# Reading a nanobody interface on Hymenobacter TonB

The surface this nanobody covers on the energy transducer TonB from Hymenobacter has three parts: a helix near the N-terminus, a largely hydrophobic strand and a polar loop leading into that strand. Every structure and binding effect described here is computed, not measured.

Target sequence: MPVLQGGIVALRCLLYQNNQLGQPESGYPTGIVFVGFIIDTTGLVRDARILRGLHPALNTEALRLANLLNGRFMPARNNNRPVAVSFTLPVHFPALAPAGRKQQKRCASSFTANTR

Starting nanobody: QVQLQESGGGLVQAGGSLRLSCAASERTSSRYSVGWFRQAPGREREFLAQITGDLGFMYYAESVKDRTTISRDNAKNTVYLEMNNLNADDTGIYFCAARRSGLNLNFDNFDYWGQGTQVTVSS

This is the structural model for those sequences.
């Protein structure tokens, strides 16, 4: 069972569409910020922190994006039991646009599900 | 159909480190997630870490997150597990496994498994 609604495509879309400092003209350094967080036994995002930073403003934005994932996971499972798991999220600056028209259309569809 | 082969096991001193390799028979970087598991005698096989195929998202079991790193070398079509500060409880058979890439956090659903490599931690 997928644990994030819409899978890896939905995750890419959420990050791309919500990254407030993701435009090329932002004036900030380019690169990747790595955010670590725990998905706990109830599926909630806990303890988001910067594992590898780039710039204070970008680090703050990356943490905000990670916290937007809260409530979007089912608990991880191993041996048919809920388990906590640490997740490492790469956040790109500038934001990585989805490749091709087909994936960009999927982003539009996935995003409209979140307006309610 | 992917075939997996683990290597790098053996005898390791307590406090030491291990680096295991999972070589795949075909490219895993775009289609497959690769995970590492271990099984001590008389215990259930437990999840340790996974790296996804597309974007390289990484997951770690909480019990080992602070001393464990999963990584991928796409040129060698190989996924690595590094674990530091080993103790006797780390003794067991270590398996790599693969499944279609995605954000699936149900670690009971891997399709392809290596034969395993023994790691023995001694004092």
């Amino acid at each position: 069972m997928p644990v994030l609604q819409g899978g890896i495509v939905a995750l890419r879309c959420l990050l791309y569409q919500n990254n407030q400092l993701g435009q090329p003209e932002s004036g900030y350094p380019t690169g990747i910020v790595f955010v670590g967080f725990i998905i706990d036994t109830t599926g909630l995002v806990r303890d988001a922190r910067i594992l590898r930073g780039l710039h204070p403003a970008l680090n703050t934005e990356a943490l905000r994006l990670a916290n937007l994932l809260n409530g979007r996971f089912m608990p991880a499972r191993n041996n048919n039991r809920p388990v906590a798991v640490s997740f490492t999220l790469p956040v790109h600056f500038p934001a990585l646009a989805p490749a091709g028209r087909k994936q960009q259309k999927r982003c539009a569809s996935s995003f409209t599900a979140n307006t309610r | 159909q992917v075939q997996l082969q683990e290597s790098g096991g053996g005898l390791v001193q307590a406090g030491g480190s291990l680096r295991l390799s999972c070589a795949a028979s075909e490219r895993t970087s775009s289609r497959y997630s690769v995970g590492w598991f271990r099984q001590a005698p008389g215990r259930e096989r437990e999840f340790l870490a996974q790296i996804t195929g597309d974007l390289g998202f990484m997951y770690y079991a909480e019990s080992v997150k602070d001393r464990t790193t999963i990584s991928r070398d796409n040129a060698k079509n190989t996924v690595y597990l590094e674990m530091n500060n080993l103790n006797a409880d780390d003794t067991g058979i270590y398996f790599c496994a693969a499944r279609r890439s995605g954000l699936n956090l149900n670690f009971d659903n891997f399709d392809y498994w290596g034969q395993g490599t023994q790691v023995t931690v001694s004092s």

Numbering runs sequentially along each chain, without an antibody scheme. At the start, binder CDR2 meets the target helix (I8, L11, R12) and strand (V85 to P90), while CDR3 reaches the helix and the loop (A76 to N80). Replacements are always in the binder. Each mutant is built on and compared with the reference, the best design so far.

## Mutant 1

Would you expect F57I to destabilise the binder–target complex?

Prediction: No, the complex is likely stabilised. In CDR2, the phenylalanine spans target I8, L11, F87, L89 and P90. Isoleucine keeps only F87 and L89, while binder L55 picks up target L11. A smaller aliphatic group may fit more comfortably between helix and strand. This mutant becomes the reference.

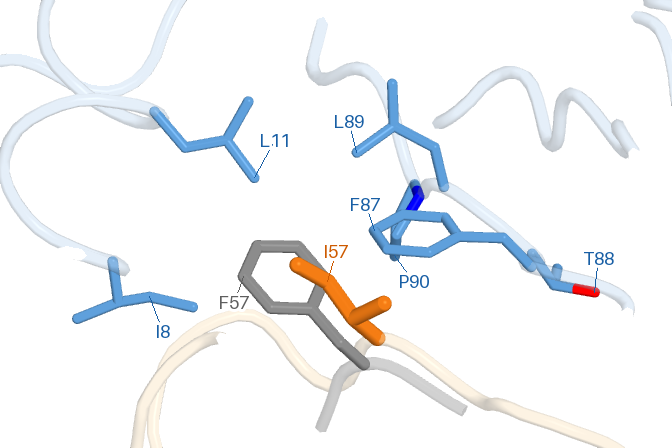
F57I beside target L11, F87 and L89, with the old side chain gray, the new one orange and target residues blue. Here and below, any dashes link polar atoms that lie close in one sampled model; the text counts only contacts that most of the models share.

## Mutant 2

Would the binder bind better or worse after D54G, I57V and F107I?

Prediction: Worse, apparently. In CDR2, glycine gives up target I8, and valine keeps F87 but loses L89. In CDR3, I107 trades target V85 for R77 and N78. Framework E44 also loses its salt bridge to target R81. Thinner packing may contribute, but no single replacement can be blamed.

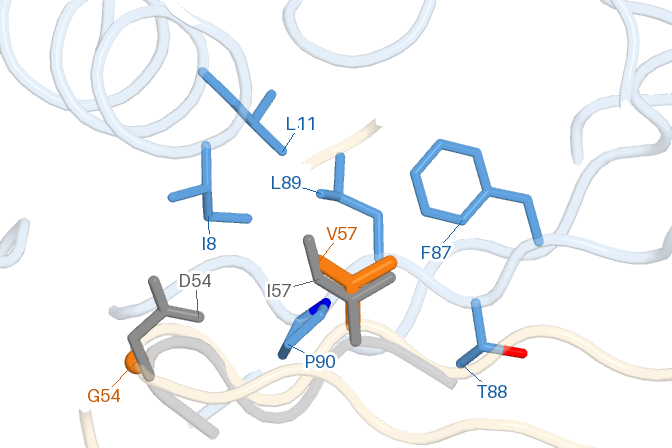
I57V and D54G with target I8, F87 and L89.

## Mutant 3

I'm deciding whether to order T52V. Does it bind better or worse than the reference?

Prediction: Neither, it should be about the same. This CDR2 threonine only grazes target I8, and valine sits more firmly against it. Binder D54, I57 and L103 lose contact with target I8, L89 and L4 respectively, possibly cancelling the gain. The reference stays.

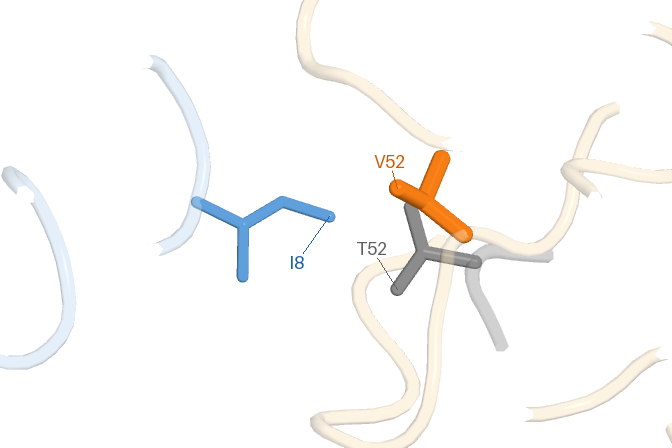
T52V next to target I8.

## Mutant 4

Should I prioritize the mutant with T28I, L55I and Y59V?

Prediction: Yes, binding is expected to rise. Position 28, in CDR1, has no steady target contact either way. In CDR2, position 55 shifts from target I8 and L11 to R12, and V59 keeps the tyrosine's partners, V85 and F87. Binder D54 now meets target R12, and L105 reaches F87. Compact side chains may let both loops settle closer, though the credit is shared. All three replacements enter the reference.

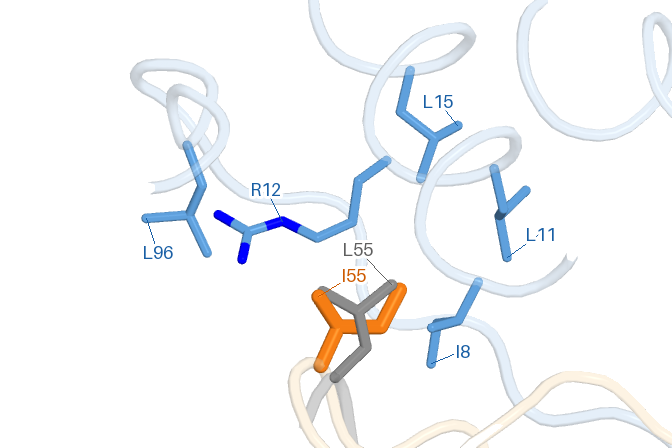
L55I with target I8, L11 and R12.

## Mutant 5

On this new reference, does T52V favour or disfavour binding?

Prediction: It likely does neither. Both side chains only brush target I8, while binder D54 loses its packing against R12 and L105 loses F87. Exchanging a hydroxyl for a methyl again seems to matter little here, and T52 stays.

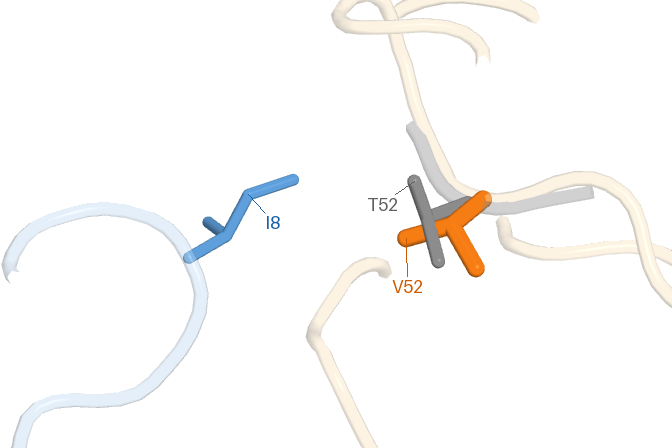
T52V beside target I8.

## Mutant 6

Do T52Y and L105R together raise, lower or preserve binding?

Prediction: They lower modelled binding. Y52 rests against target I8. In CDR3, R105 keeps the backbone hydrogen bond to target R77 but leaves A76 and F87 for M1, V3, M74 and R77. Its positive charge lies near that of R77, so repulsion and lost hydrophobic packing are plausible causes, although the tyrosine may contribute.

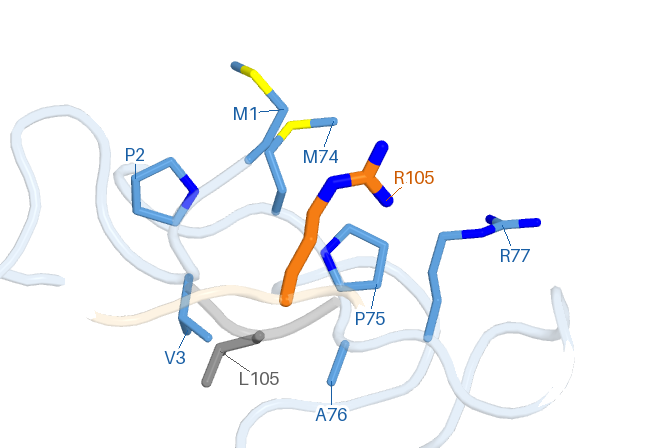
L105R among target V3, M74, A76 and R77.

## Mutant 7

Would you expect D54L, V59R and N104L to destabilise the complex?

Prediction: Yes, it is likely much less stable. L54 still touches target R12 but cannot form the aspartate's salt bridge. R59 brings a charge to hydrophobic target V85 and F87, and CDR3 L104 makes a new contact with V3. Binder E44 and R45 also lose their hold on the target loop. Either change of charge could be costly.

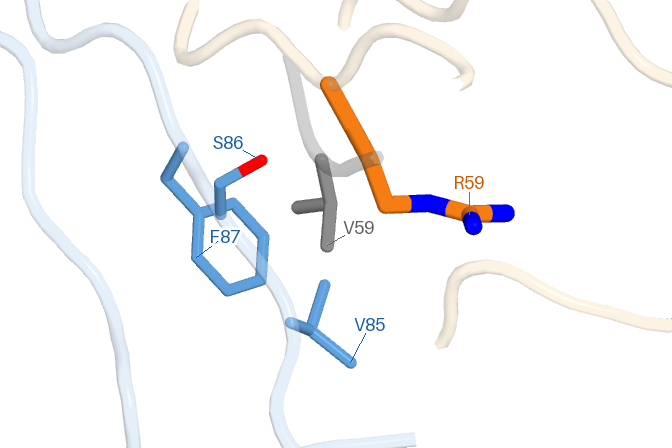
V59R against target V85, S86 and F87.

## Mutant 8

Would binding be better or worse after M58F, L103N and N106D?

Prediction: Far worse, apparently. In CDR2, F58 keeps the backbone pairing with target T88 but loses F34. In CDR3, N103 exchanges packing against target L4, G7 and F87 for a backbone hydrogen bond with I8, and D106 skims M1 and V3 instead of R77. Binder L105 lets go of target A76 and R77, suggesting that CDR3 is displaced.

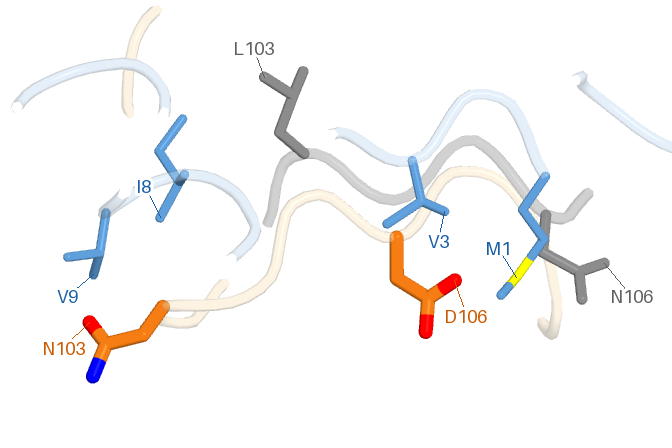
L103N and N106D near target M1, V3 and I8, with the old binder overlaid on the new pose.

## Mutant 9

I might order a mutant with L103I, L105I and N106G. How does it compare with the reference?

Prediction: Expected binding drops sharply. I103 loses target L4 and F87, only grazing G6 and G7. I105 abandons A76, F87 and the R77 hydrogen bond for I8, and G106 lies loosely near the target's N-terminus. Isoleucine is as hydrophobic as leucine, so its branching near the backbone, or glycine's flexibility, may unsettle CDR3.

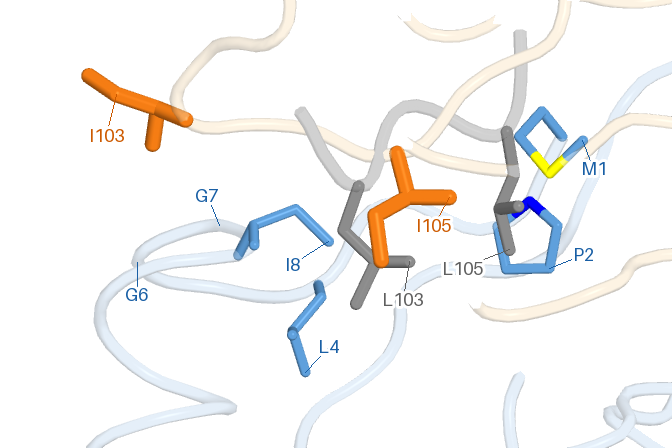
L105I and L103I near target G6, G7 and I8, with the old binder overlaid on the new pose.

## Mutant 10

Should I prioritize the combination of I55L, I57F and V59Y?

Prediction: No, computed binding falls steeply. These replacements restore the starting CDR2. L55 stays against target R12, F57 adds I8 and P90, and Y59 loses V85. Binder D54 no longer packs against target R12, nor L105 against F87. The rings may crowd the interface. T28I is still present, so it seems unable to supply the earlier gains alone.

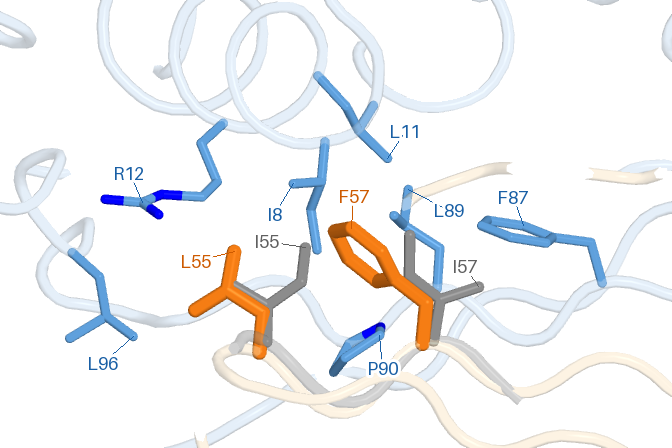
I57F and I55L with target I8, R12, F87 and P90.

## Mutant 11

Does L105M favour or disfavour binding?

Prediction: It likely does neither. Methionine preserves the leucine's contacts with target A76 and F87 and the backbone bond to R77, and adds V3. A flexible hydrophobic chain seems an adequate substitute, but the reference keeps L105.

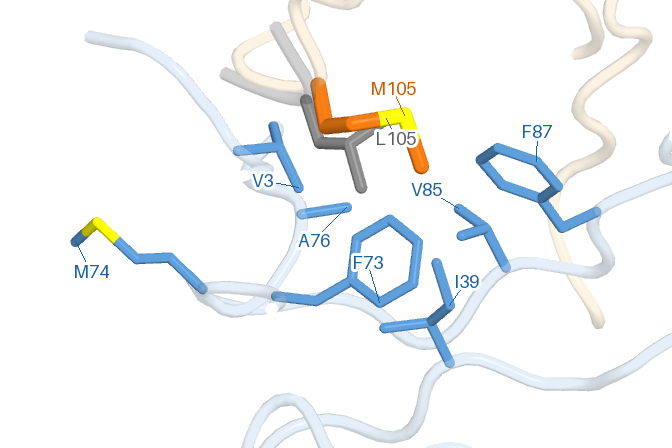
L105M with target V3, A76 and F87.

## Mutant 12

Does I55K raise, lower or preserve binding?

Prediction: It preserves modelled binding. Lysine leaves target R12 for L96, while binder I57 loses L11 and L89, and E62 loses its bond to the target S86 backbone. The contacts do not explain why these losses cost so little. I55 stays.

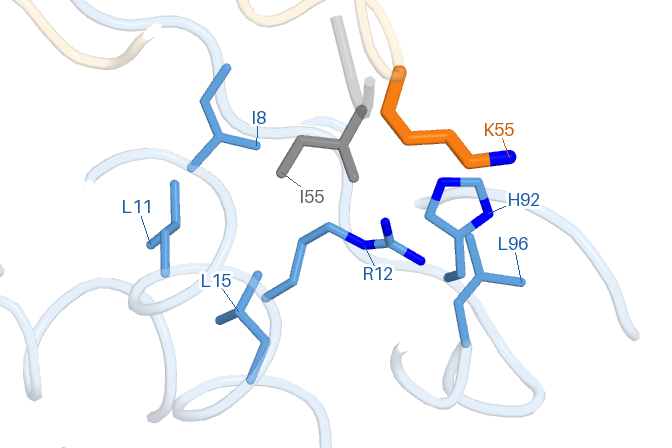
I55K near target R12 and L96.

## Mutant 13

Would you expect L103T to destabilise the complex?

Prediction: Yes, it is likely destabilised. The leucine lies against target L4, G7 and F87, whereas threonine merely skims G6 and G7. Binder L105 also loses target A76 and the R77 hydrogen bond, and F47 its bond to N78. This lone replacement suggests that the leucine's shape and hydrophobicity help position CDR3.

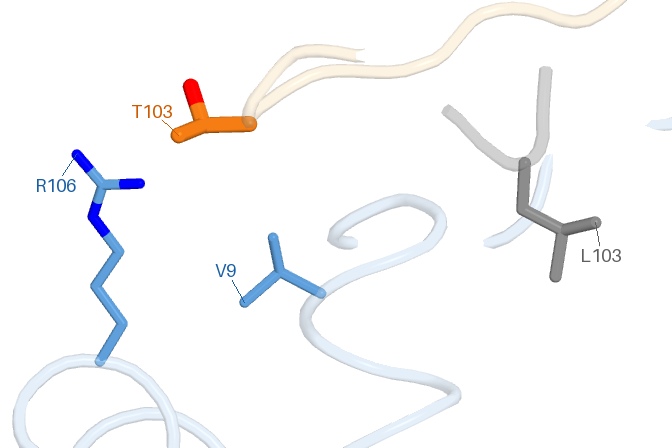
L103T with target V9 and R106, with the old binder overlaid on the new pose.

## Mutant 14

Would the binder do better or worse with I57F and L105P?

Prediction: Binding looks worse. F57 keeps target F87 and L89 but trades L11 for F37 and T88. P105 retains A76 and a backbone bond with R77, yet swaps F87 for M74. The returning ring and proline's shorter reach could each contribute.

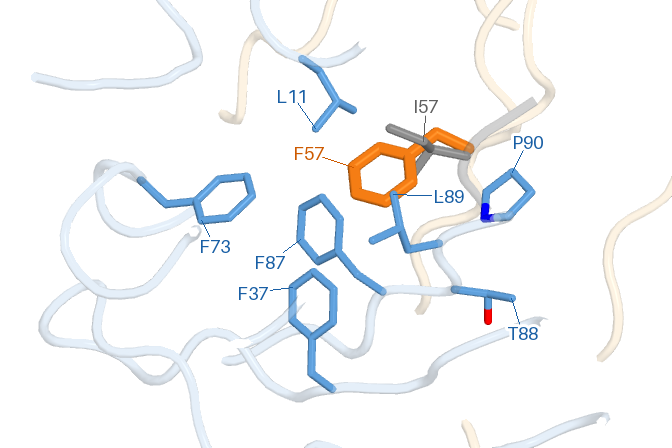
I57F among target L11, F37, F87 and L89.

## Mutant 15

I'm considering a mutant with G53R, I57F and V59Y. Does it bind better or worse than the reference?

Prediction: Expected binding is much worse. In CDR2, R53 only grazes target I8, as glycine does. F57 gains I8 and P90 but loses L89, and Y59 loses V85. Binder D54 loses its salt bridge to target R12, and L105 leaves F87. This resembles mutant 10, which shares both aromatics, so the arginine need not be the cause.

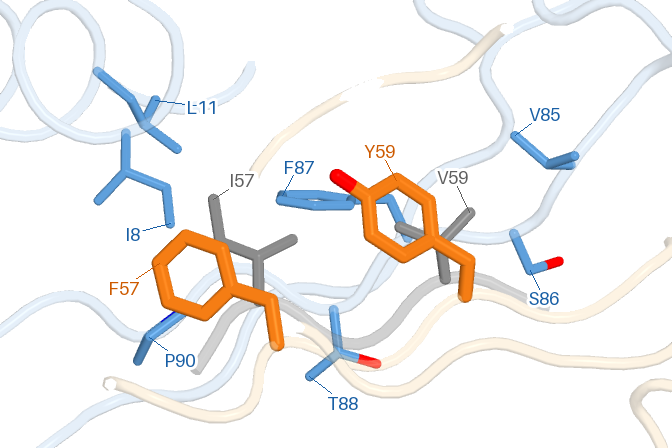
I57F and V59Y with target I8, V85, F87 and P90.

## Mutant 16

Should I prioritize I57L together with F107L?

Prediction: Yes, computed binding rises. L57 holds target F87 and L89, and binder I55 takes over L11. L107 keeps the backbone bond to target R77 and lies against A76 and R77 instead of V85. Binder E44 gains a hydrogen bond to the target loop, while R45, F47 and D108 lose some. Better hydrophobic fit may outweigh those losses, though neither leucine is tested alone. Both enter the reference.

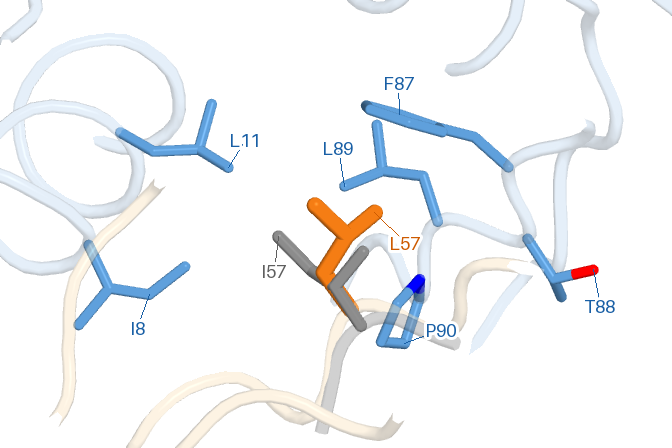
I57L beside target L11, F87 and L89.

## Mutant 17

Do T52S, L103N and L105F favour or disfavour binding?

Prediction: They strongly disfavour modelled binding. S52 loosens the contact with target I8. N103 gives up I8 and F73 for a hydrogen bond to target R106. F105 leaves F73, A76, F87 and the R77 backbone for G7 and I8. CDR3 again appears dislodged without its leucines, although the individual effects cannot be separated.

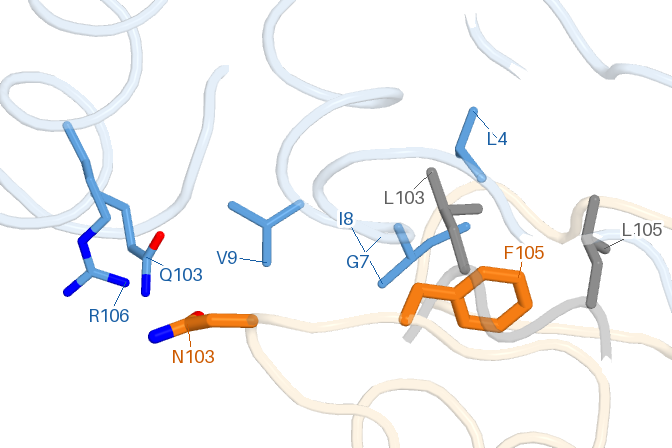
L105F and L103N near target G7, I8 and R106, with the old binder overlaid on the new pose.

## What this target wants from a binder

The best design is mutant 16, carrying T28I, L55I, F57L, Y59V and F107L relative to the start. It is predicted to bind far better, with a confidently modelled interface.

Final nanobody: QVQLQESGGGLVQAGGSLRLSCAASERISSRYSVGWFRQAPGREREFLAQITGDIGLMVYAESVKDRTTISRDNAKNTVYLEMNNLNADDTGIYFCAARRSGLNLNLDNFDYWGQGTQVTVSS

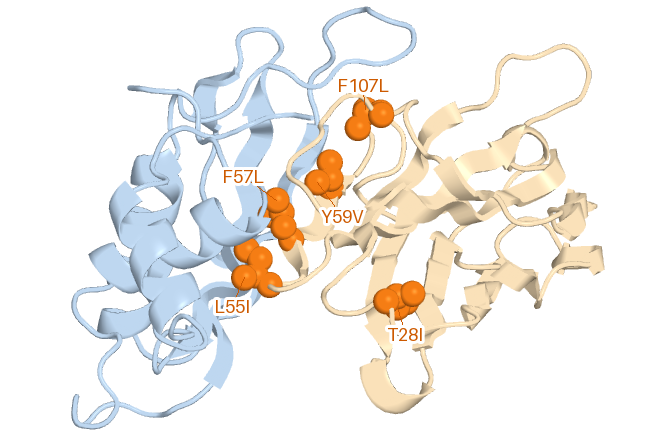
The final complex, with the target pale blue, the binder pale orange and side chains that differ from the start as orange spheres.

The predictions favour medium-sized aliphatic side chains on a scaffold of backbone hydrogen bonds. Binder M58 and Y60 pair with target T88 and S86, supported by E62, while L105 and L107 bond to the R77 backbone.

In CDR2, they favour leucine or isoleucine at 57 against target F87 and L89, valine at 59 against V85 and F87, and aspartate at 54 opposite R12. Positions 52 and 55 are more forgiving, accepting valine and lysine respectively.

In CDR3, they favour leucine at 103 against target I8 and F73, and leucine or methionine at 105 against A76 and F87. Leucine at 107 suits the loop, at least alongside L57.

The clearest things to avoid are phenylalanine at 57 and replacing L103. On evidence from combined replacements only, the predictions also discourage tyrosine or arginine at 59, removing the charge at 54, and arginine, isoleucine, proline or phenylalanine at 105. On this surface, fit appears to count for more than bulk.